Biochemist: What surface does this nanobody cover on its target, the ribosomal silencing factor RsfS from an unclassified Actinomycetota bacterium?

Structural biologist: The modelled site spans strands, a helical region and nearby loops, mixing hydrophobic and charged side chains. All structures and outcomes here come from computation, not measurement.

Biochemist: The target sequence is: MPDPSASEHLARDIVALAAGKKAEGIVVLSMDEAVSYTDFFVVVSGANPRQTRSIADEIQRRLRPRHRPARVEGEREGEWILIDYVDVVVHIFTTAARDFYRLETLWGDVPRVDVSAGA

The starting nanobody, numbered sequentially rather than by an antibody scheme, is: QVQLQESGGGLVQTGGSLRLSCKASGRTSNVYLVAWSRQAPGKQREFVASIILPFDYAYYSGSVKGRFTVSRDNAKETVYLQMNDLKPEDSAVYYCAAYAAYDEDDPDAELEYWGRGTQVTVSS

The two are predicted to dock like this:
């Protein structure tokens, strides 16, 4: 199989950073045949807005030397935070918000990337 | 309860442009995402573009990226699909759909609403 792309490496780095902040429900969606300019979505959950903001802050802080987001949304409220790294978009939900938005209806058929295998 | 009405379809030559509108009415406050889909005869309905309303953040299918732009006008409760550089393969009925967040004060409310569609035909 081909070597992982730069965008896949970025997605996996984000997964590791989110896991280090105890994010749950971590899923990586492969968008390359799909619905966006973006190669991957990284979807994670935190228990509450304090944790979702902590996850978002850690991702941004650790990536800042190499990667700057084109856009960040939702940090003030913390229920749904979006960080757009262009080739990878990070969605950070509280568990309650993830249930309310029912993401399975929007992205349910999009292939998942197995992130249990390390880089 | 949300009603959606698409408009702006029609006949256009290859390379031309159209702007579709999706006007929402009813209880729109819970709507967090509006999407455009299309269906050509004999084919499955396919995703075209969407906008996340709280963030004004748009997604596009690969087949339309760089050519189509989605936007909204909050005052008119309308989402637009600007379609440029149209190709014969873009010919289809275009539908808008609205997705609402769950509201426990109205647990029987529908969470997904669809318009009736508008025809787009691109001639060679």
């Amino acid at each position: 199989m081909p070597d992982p792309s730069a965008s896949e490496h970025l997605a996996r780095d984000i997964v590791a950073l989110a896991a280090g902040k105890k994010a749950e429900g971590i899923v990586v969606l492969s968008m390359d045949e799909a619905v966006s300019y973006t190669d991957f979505f990284v979807v994670v959950s935190g228990a509450n807005p304090r944790q979702t903001r902590s996850i978002a802050d850690e991702i941004q802080r650790r990536l800042r030397p190499r990667h700057r987001p084109a856009r960040v949304e939702g940090e003030r409220e913390g229920e749904w935070i979006l960080i757009d790294y262009v080739d990878v978009v990070v969605h950070i939900f509280t568990t309650a918000a993830r249930d309310f938005y029912r993401l399975e209806t929007l992205w349910g058929d999009v292939p998942r990337v197995d992130v249990s295998a390390g880089a | 309860q949300v009603q959606l009405q698409e408009s702006g379809g029609g006949l256009v030559q290859t390379g031309g442009s159209l702007r579709l509108s999706c006007k929402a009415s009813g209880r729109t406050s819970n709507v967090y995402l509006v999407a455009w889909s299309r269906q050509a005869p004999g084919k499955q309905r396919e995703f075209v573009a969407s906008i996340i309303l709280p963030f004004d953040y748009a997604y596009y299918s690969g087949s339309v990226k760089g050519r189509f732009t989605v936007s909204r006008d909050n005052a008119k409760e309308t989402v637009y699909l600007q379609m440029n550089d149209l190709k014969p393969e873009d010919s289809a009925v275009y539908y808008c759909a609205a997705y609402a967040a769950y509201d426990e004060d109205d647990p029987d409310a529908e969470l997904e609403y669809w318009g009736r569609g508008t025809q787009v035909t691109v001639s060679s």

Each mutant is built on and compared with the reference, the best design so far. What does alanine 101 to glycine do in CDR3?

Structural biologist: Predicted affinity increases. The starting nanobody has no reliable placement, whereas the mutant settles with Gly101 just grazing the target's Phe100 and Tyr101. Such light contact explains little, though glycine's backbone freedom may help the loop fit. This becomes the reference.

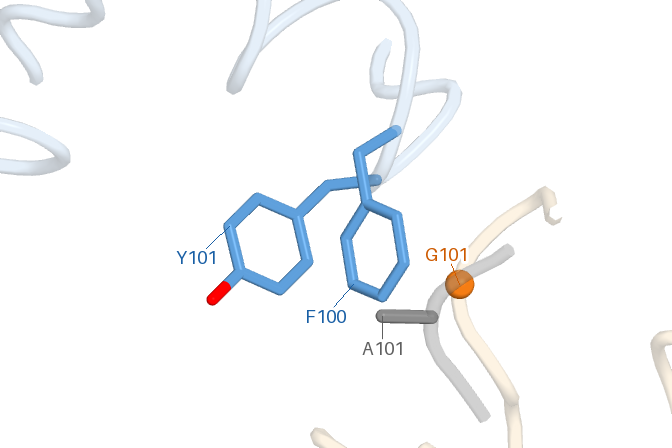
Alanine 101 to glycine beside target Phe100 and Tyr101, with the old side chain gray, the new orange and target residues blue. Only one of the repeated predictions is pictured each time, with dashes for its possible hydrogen bonds; a bond that most other predictions lack is treated as absent in the text.

Biochemist: And tyrosine 99 to phenylalanine, also in CDR3?

Structural biologist: Predicted binding is much weaker. Tyr99 rests against the target's Leu106, and without its hydroxyl the nanobody has no dependable pose. Phenylalanine could make similar packing, so the contacts leave this unexplained.

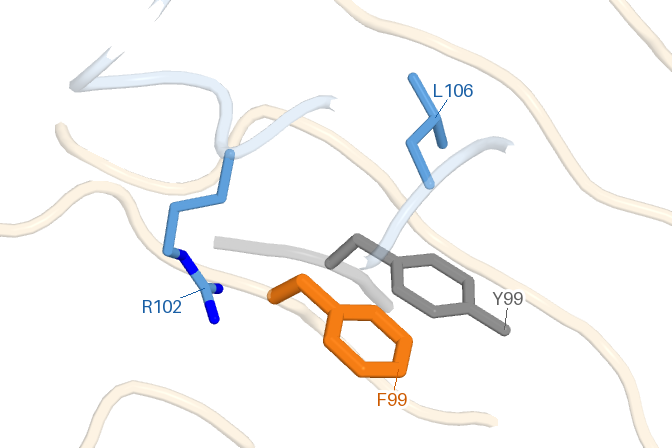
Tyrosine 99 to phenylalanine, with target Arg102 and Leu106.

Biochemist: What about glycine 101 to arginine?

Structural biologist: Predicted affinity hardly moves. Arginine packs against the target's Phe100 and Tyr101, which glycine only brushes, but the binder's Tyr102 loses contact with target Arg102. These changes may cancel, and glycine stays.

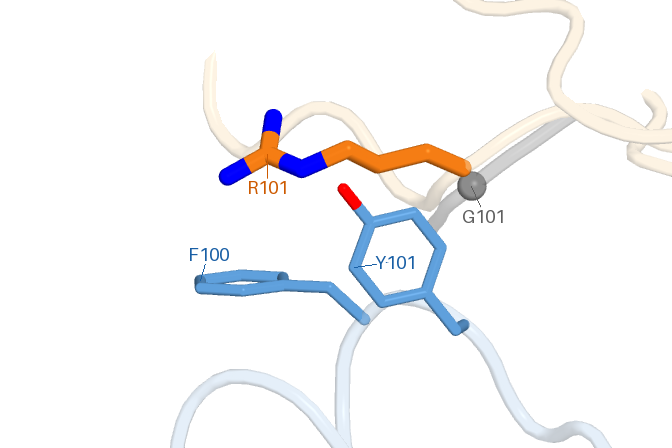
Glycine 101 to arginine, with target Phe100 and Tyr101.

Biochemist: In CDR2, how does tyrosine 57 to proline fare?

Structural biologist: It is expected to hurt badly. Tyr57 lies against the target's strand residues Arg71, Leu82 and Asp84, and hydrogen-bonds to Asp84. Proline lacks both the aromatic ring and the hydroxyl, and no convincing pose remains.

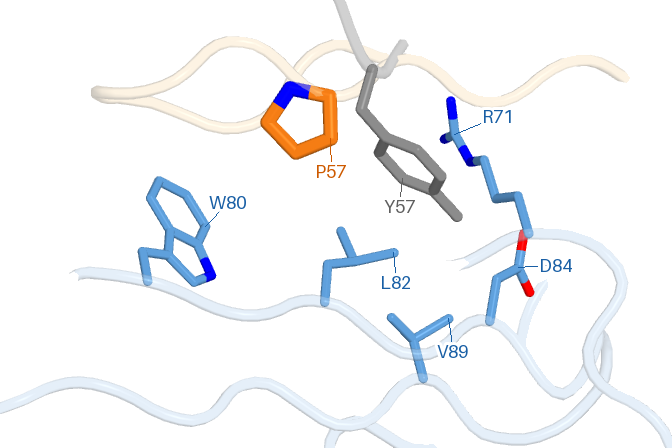
Tyrosine 57 to proline, with target Arg71, Leu82 and Asp84.

Biochemist: And nearby, phenylalanine 55 to arginine?

Structural biologist: This mutant is predicted to bind far more weakly. Phe55 packs against the target's Glu73, Trp80 and Leu82, with a backbone hydrogen bond to Arg71. With arginine the placement becomes uncertain, perhaps because a flexible, charged chain suits this largely hydrophobic patch poorly.

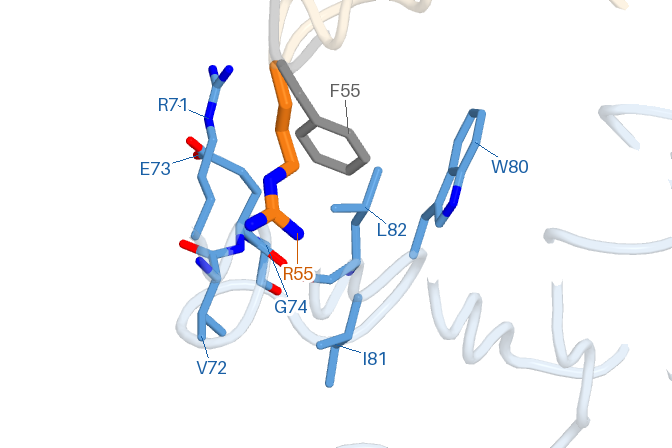
Phenylalanine 55 to arginine, laid onto the reference pose, with target Arg71, Glu73, Trp80 and Leu82.

Biochemist: What happens with tyrosine 57 to threonine?

Structural biologist: Predicted affinity decreases sharply, and the pose is unresolved. Threonine has a hydroxyl, but is probably too short to reach the target's Asp84 or cover Arg71 and Leu82. Together with proline, it suggests that tyrosine's ring and reach matter.

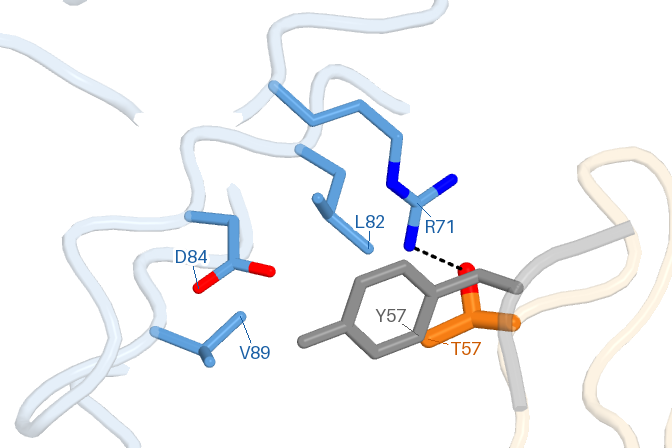
Tyrosine 57 to threonine, with target Arg71, Leu82 and Asp84.

Biochemist: Over in CDR1, what of tyrosine 32 to phenylalanine?

Structural biologist: Predicted binding is weaker. Tyr32 touches the target's Trp80, Tyr101 and Leu106 and hydrogen-bonds to the backbone of Tyr101. The mutant has no reliable pose, which hints that a polar group is useful here.

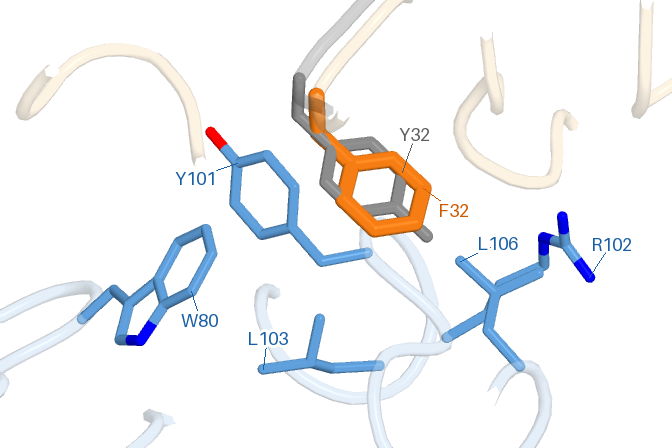
Tyrosine 32 to phenylalanine, with target Trp80, Tyr101 and Leu106.

Biochemist: And its neighbour, leucine 33 to methionine?

Structural biologist: That is expected to hurt considerably. Leu33 sits against the target's Leu106, while methionine leaves the nanobody without a settled position. Both are hydrophobic, so leucine's branched shape may be what counts.

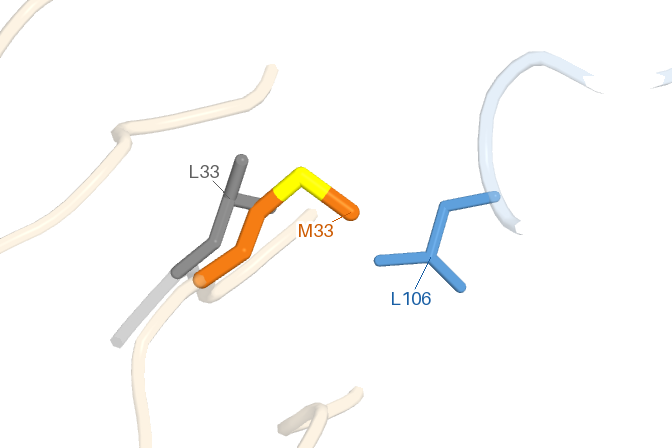
Leucine 33 to methionine, with target Leu106.

Biochemist: How about glycine 101 to phenylalanine?

Structural biologist: Predicted affinity decreases steeply. Glycine's light touch on target Phe100 and Tyr101 gives way to an uncertain pose. Since arginine is tolerated, size alone cannot explain it; a rigid ring may be harder to accommodate.

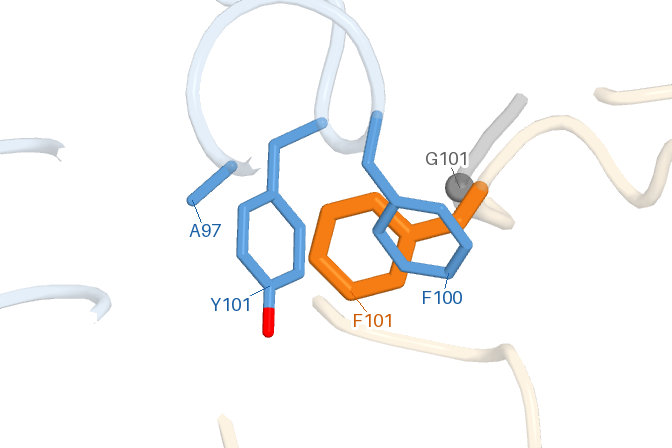
Glycine 101 to phenylalanine, laid onto the reference pose, with target Ala97, Phe100 and Tyr101.

Biochemist: What does proline 54 to lysine do in CDR2?

Structural biologist: The mutant is predicted to bind more tightly. Pro54 makes no consistent target contact, whereas lysine forms a salt bridge with Glu77 in a target loop. That charge pairing plausibly supplies the gain, and Lys54 joins Gly101 in the reference.

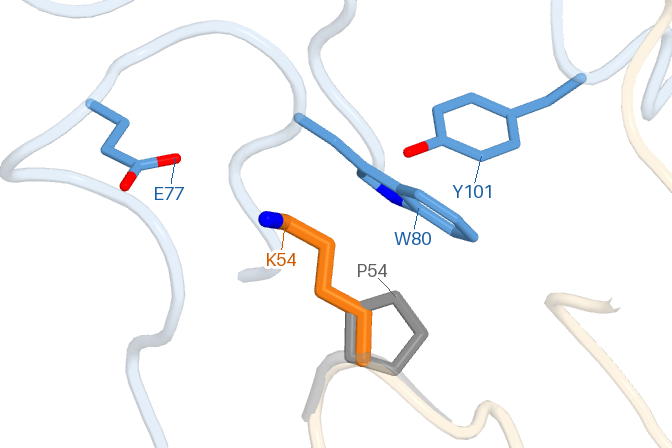
Proline 54 to lysine, with target Glu77, Trp80 and Tyr101.

Biochemist: And tyrosine 32 to asparagine?

Structural biologist: Predicted binding is essentially unchanged. Asparagine still touches target Tyr101 but gives up the hydrogen bond and the packing on Trp80, which the binder's Lys54 now contacts. So that hydrogen bond is dispensable, at least with this small polar replacement. The reference keeps tyrosine.

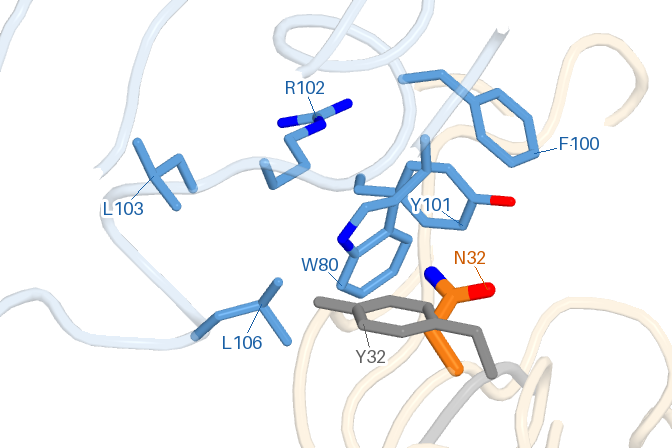
Tyrosine 32 to asparagine, with target Trp80, Tyr101 and Leu106.

Biochemist: What about tyrosine 32 to methionine?

Structural biologist: Here predicted binding is far weaker. Methionine packs on target Tyr101 and Leu106, without tyrosine's hydrogen bond or Trp80 contact. The binder's Lys54 again picks up Trp80, while Phe55 loses target Gly74. These contacts resemble asparagine's and don't explain the gap, though polarity may matter.

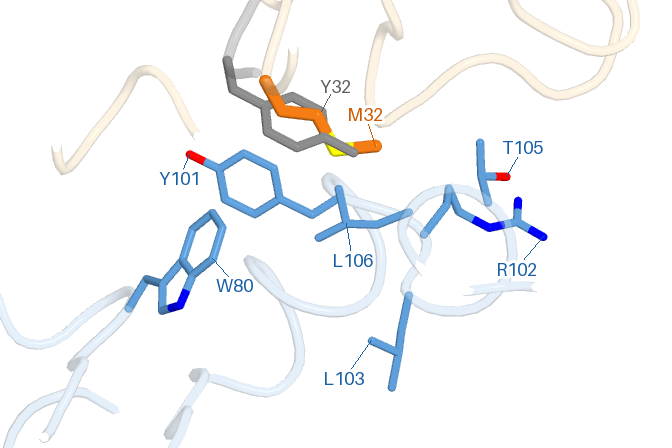
Tyrosine 32 to methionine, with target Trp80, Tyr101 and Leu106.

Biochemist: How does tyrosine 99 to asparagine compare?

Structural biologist: Predicted affinity stays about level. Asparagine keeps the contact with target Leu106, but the nanobody shifts. Its Asp56 gains a backbone hydrogen bond to target Arg71, and its Tyr59 packs on Met31 and hydrogen-bonds to Asp39, while its Lys65 leaves target Tyr37. Given the phenylalanine result, polarity may matter more than a ring here. Tyr99 stays.

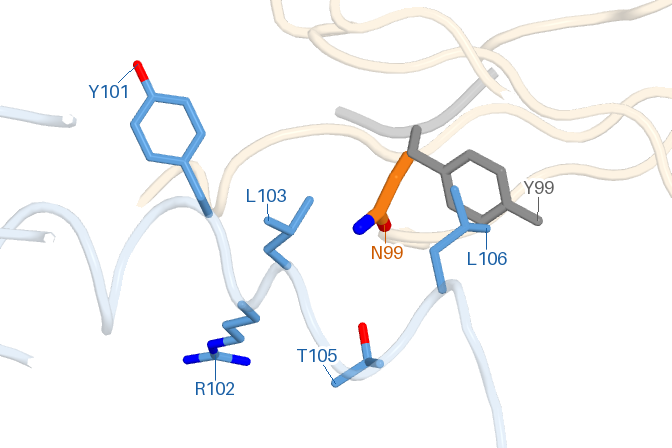
Tyrosine 99 to asparagine, with target Arg102, Thr105 and Leu106.

Biochemist: And tyrosine 32 to arginine?

Structural biologist: It is predicted to bind much more weakly. Tyrosine's contacts with target Trp80 and Tyr101 give way to no trustworthy pose. Across the mutants at this position, the preference seems to be for polar but uncharged side chains.

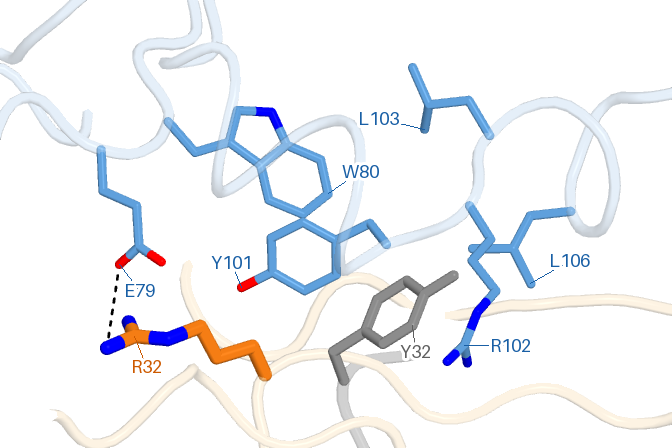
Tyrosine 32 to arginine, with target Trp80, Tyr101 and Arg102.

Biochemist: What comes of phenylalanine 55 to valine?

Structural biologist: Predicted affinity decreases greatly. Valine retains the backbone hydrogen bond to target Arg71 and the packing on Glu73, Trp80 and Leu82, but misses Gly74, and the binder's Tyr57 loses its hold on Asp84. New contacts from binder Lys54 to Glu79 and Trp80, and from Asp56 to Arg71, don't compensate. Taken with arginine, this suggests the patch needs a broad hydrophobic ring.

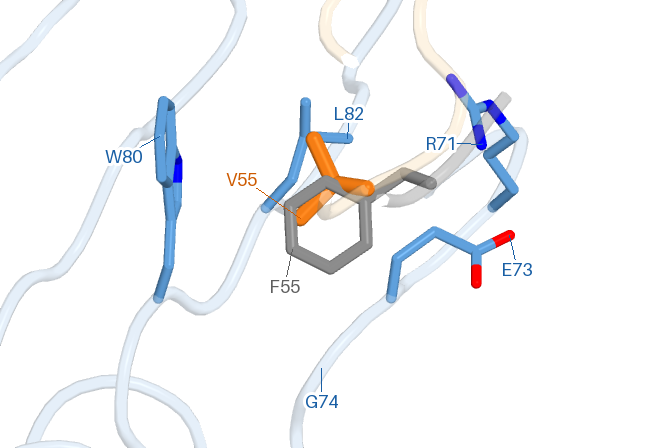
Phenylalanine 55 to valine, with target Glu73, Gly74, Trp80 and Leu82.

Biochemist: In CDR3, what about tyrosine 102 to glutamate?

Structural biologist: There is no real change in predicted binding. Glutamate keeps the backbone-to-backbone hydrogen bond with target Phe100 and the packing on Arg102, adding packing on Phe100 and a salt bridge to Arg102. However, the binder's Phe55 loses Gly74 and its Tyr57 loses Asp84, perhaps offsetting those gains. Tyrosine is retained.

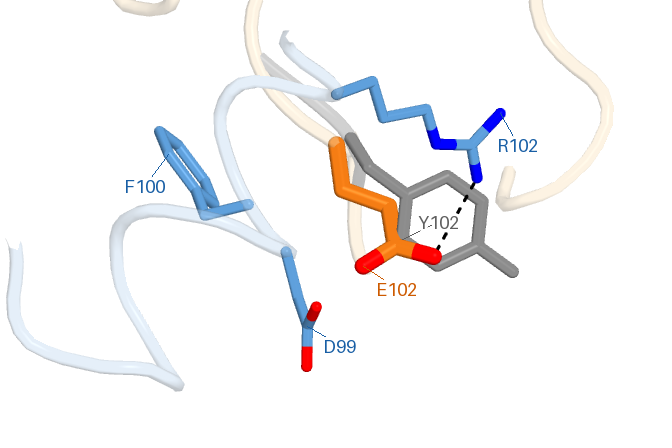
Tyrosine 102 to glutamate, with target Asp99, Phe100 and Arg102.

Biochemist: And leucine 111 to proline, further along CDR3?

Structural biologist: Predicted binding is much stronger. Leucine packs on target Arg102, whereas proline meets both Arg102 and Thr105. The binder's Tyr99 also reaches Thr105, and its Asp56 and framework Gly62 gain backbone hydrogen bonds to Arg71 and Asp32, respectively. Its Lys65 and Tyr102 let go of Tyr37 and Arg102. Proline may stiffen the loop in a shape that seats the whole nanobody better. This becomes the reference.

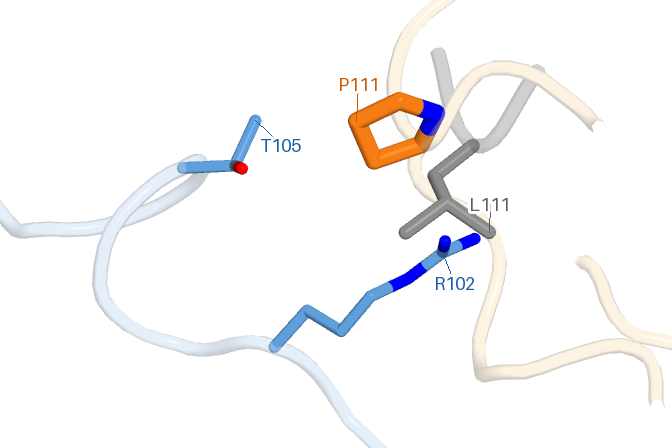
Leucine 111 to proline, with target Arg102 and Thr105.

Biochemist: Which design is best overall?

Structural biologist: The one combining alanine 101 to glycine, proline 54 to lysine and leucine 111 to proline. It has a confidently modelled interface and is predicted to bind far more tightly than the starting nanobody.

Its sequence is: QVQLQESGGGLVQTGGSLRLSCKASGRTSNVYLVAWSRQAPGKQREFVASIILKFDYAYYSGSVKGRFTVSRDNAKETVYLQMNDLKPEDSAVYYCAAYAGYDEDDPDAEPEYWGRGTQVTVSS

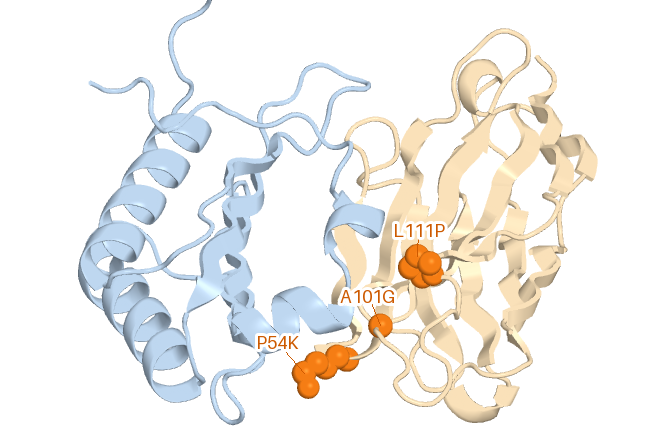
The final complex, with the target pale blue, the binder pale orange and side chains that differ from the start as orange spheres.

Biochemist: So what does this target want from a binder?

Structural biologist: On the target's strands, the predictions favor aromatic rings from CDR2: Phe55 over Trp80 and Leu82, and Tyr57 reaching Asp84. Beside them, a positive Lys54 pairs with target Glu77.

Around target Tyr101 and Leu106, they favor a branched leucine at binder position 33 and uncharged polar residues, tyrosine or asparagine, at 32 and 99. CDR3 does well with Gly101 and Pro111, using backbone hydrogen bonds to hold target Phe100 and Arg102 while the proline packs on Arg102 and Thr105.

They argue against losing the ring at binder position 55 or 57, phenylalanine at 32, 99 or 101, methionine at 32 or 33, and arginine at 32. Extra contacts, even a salt bridge, may bring no predicted gain when others loosen elsewhere.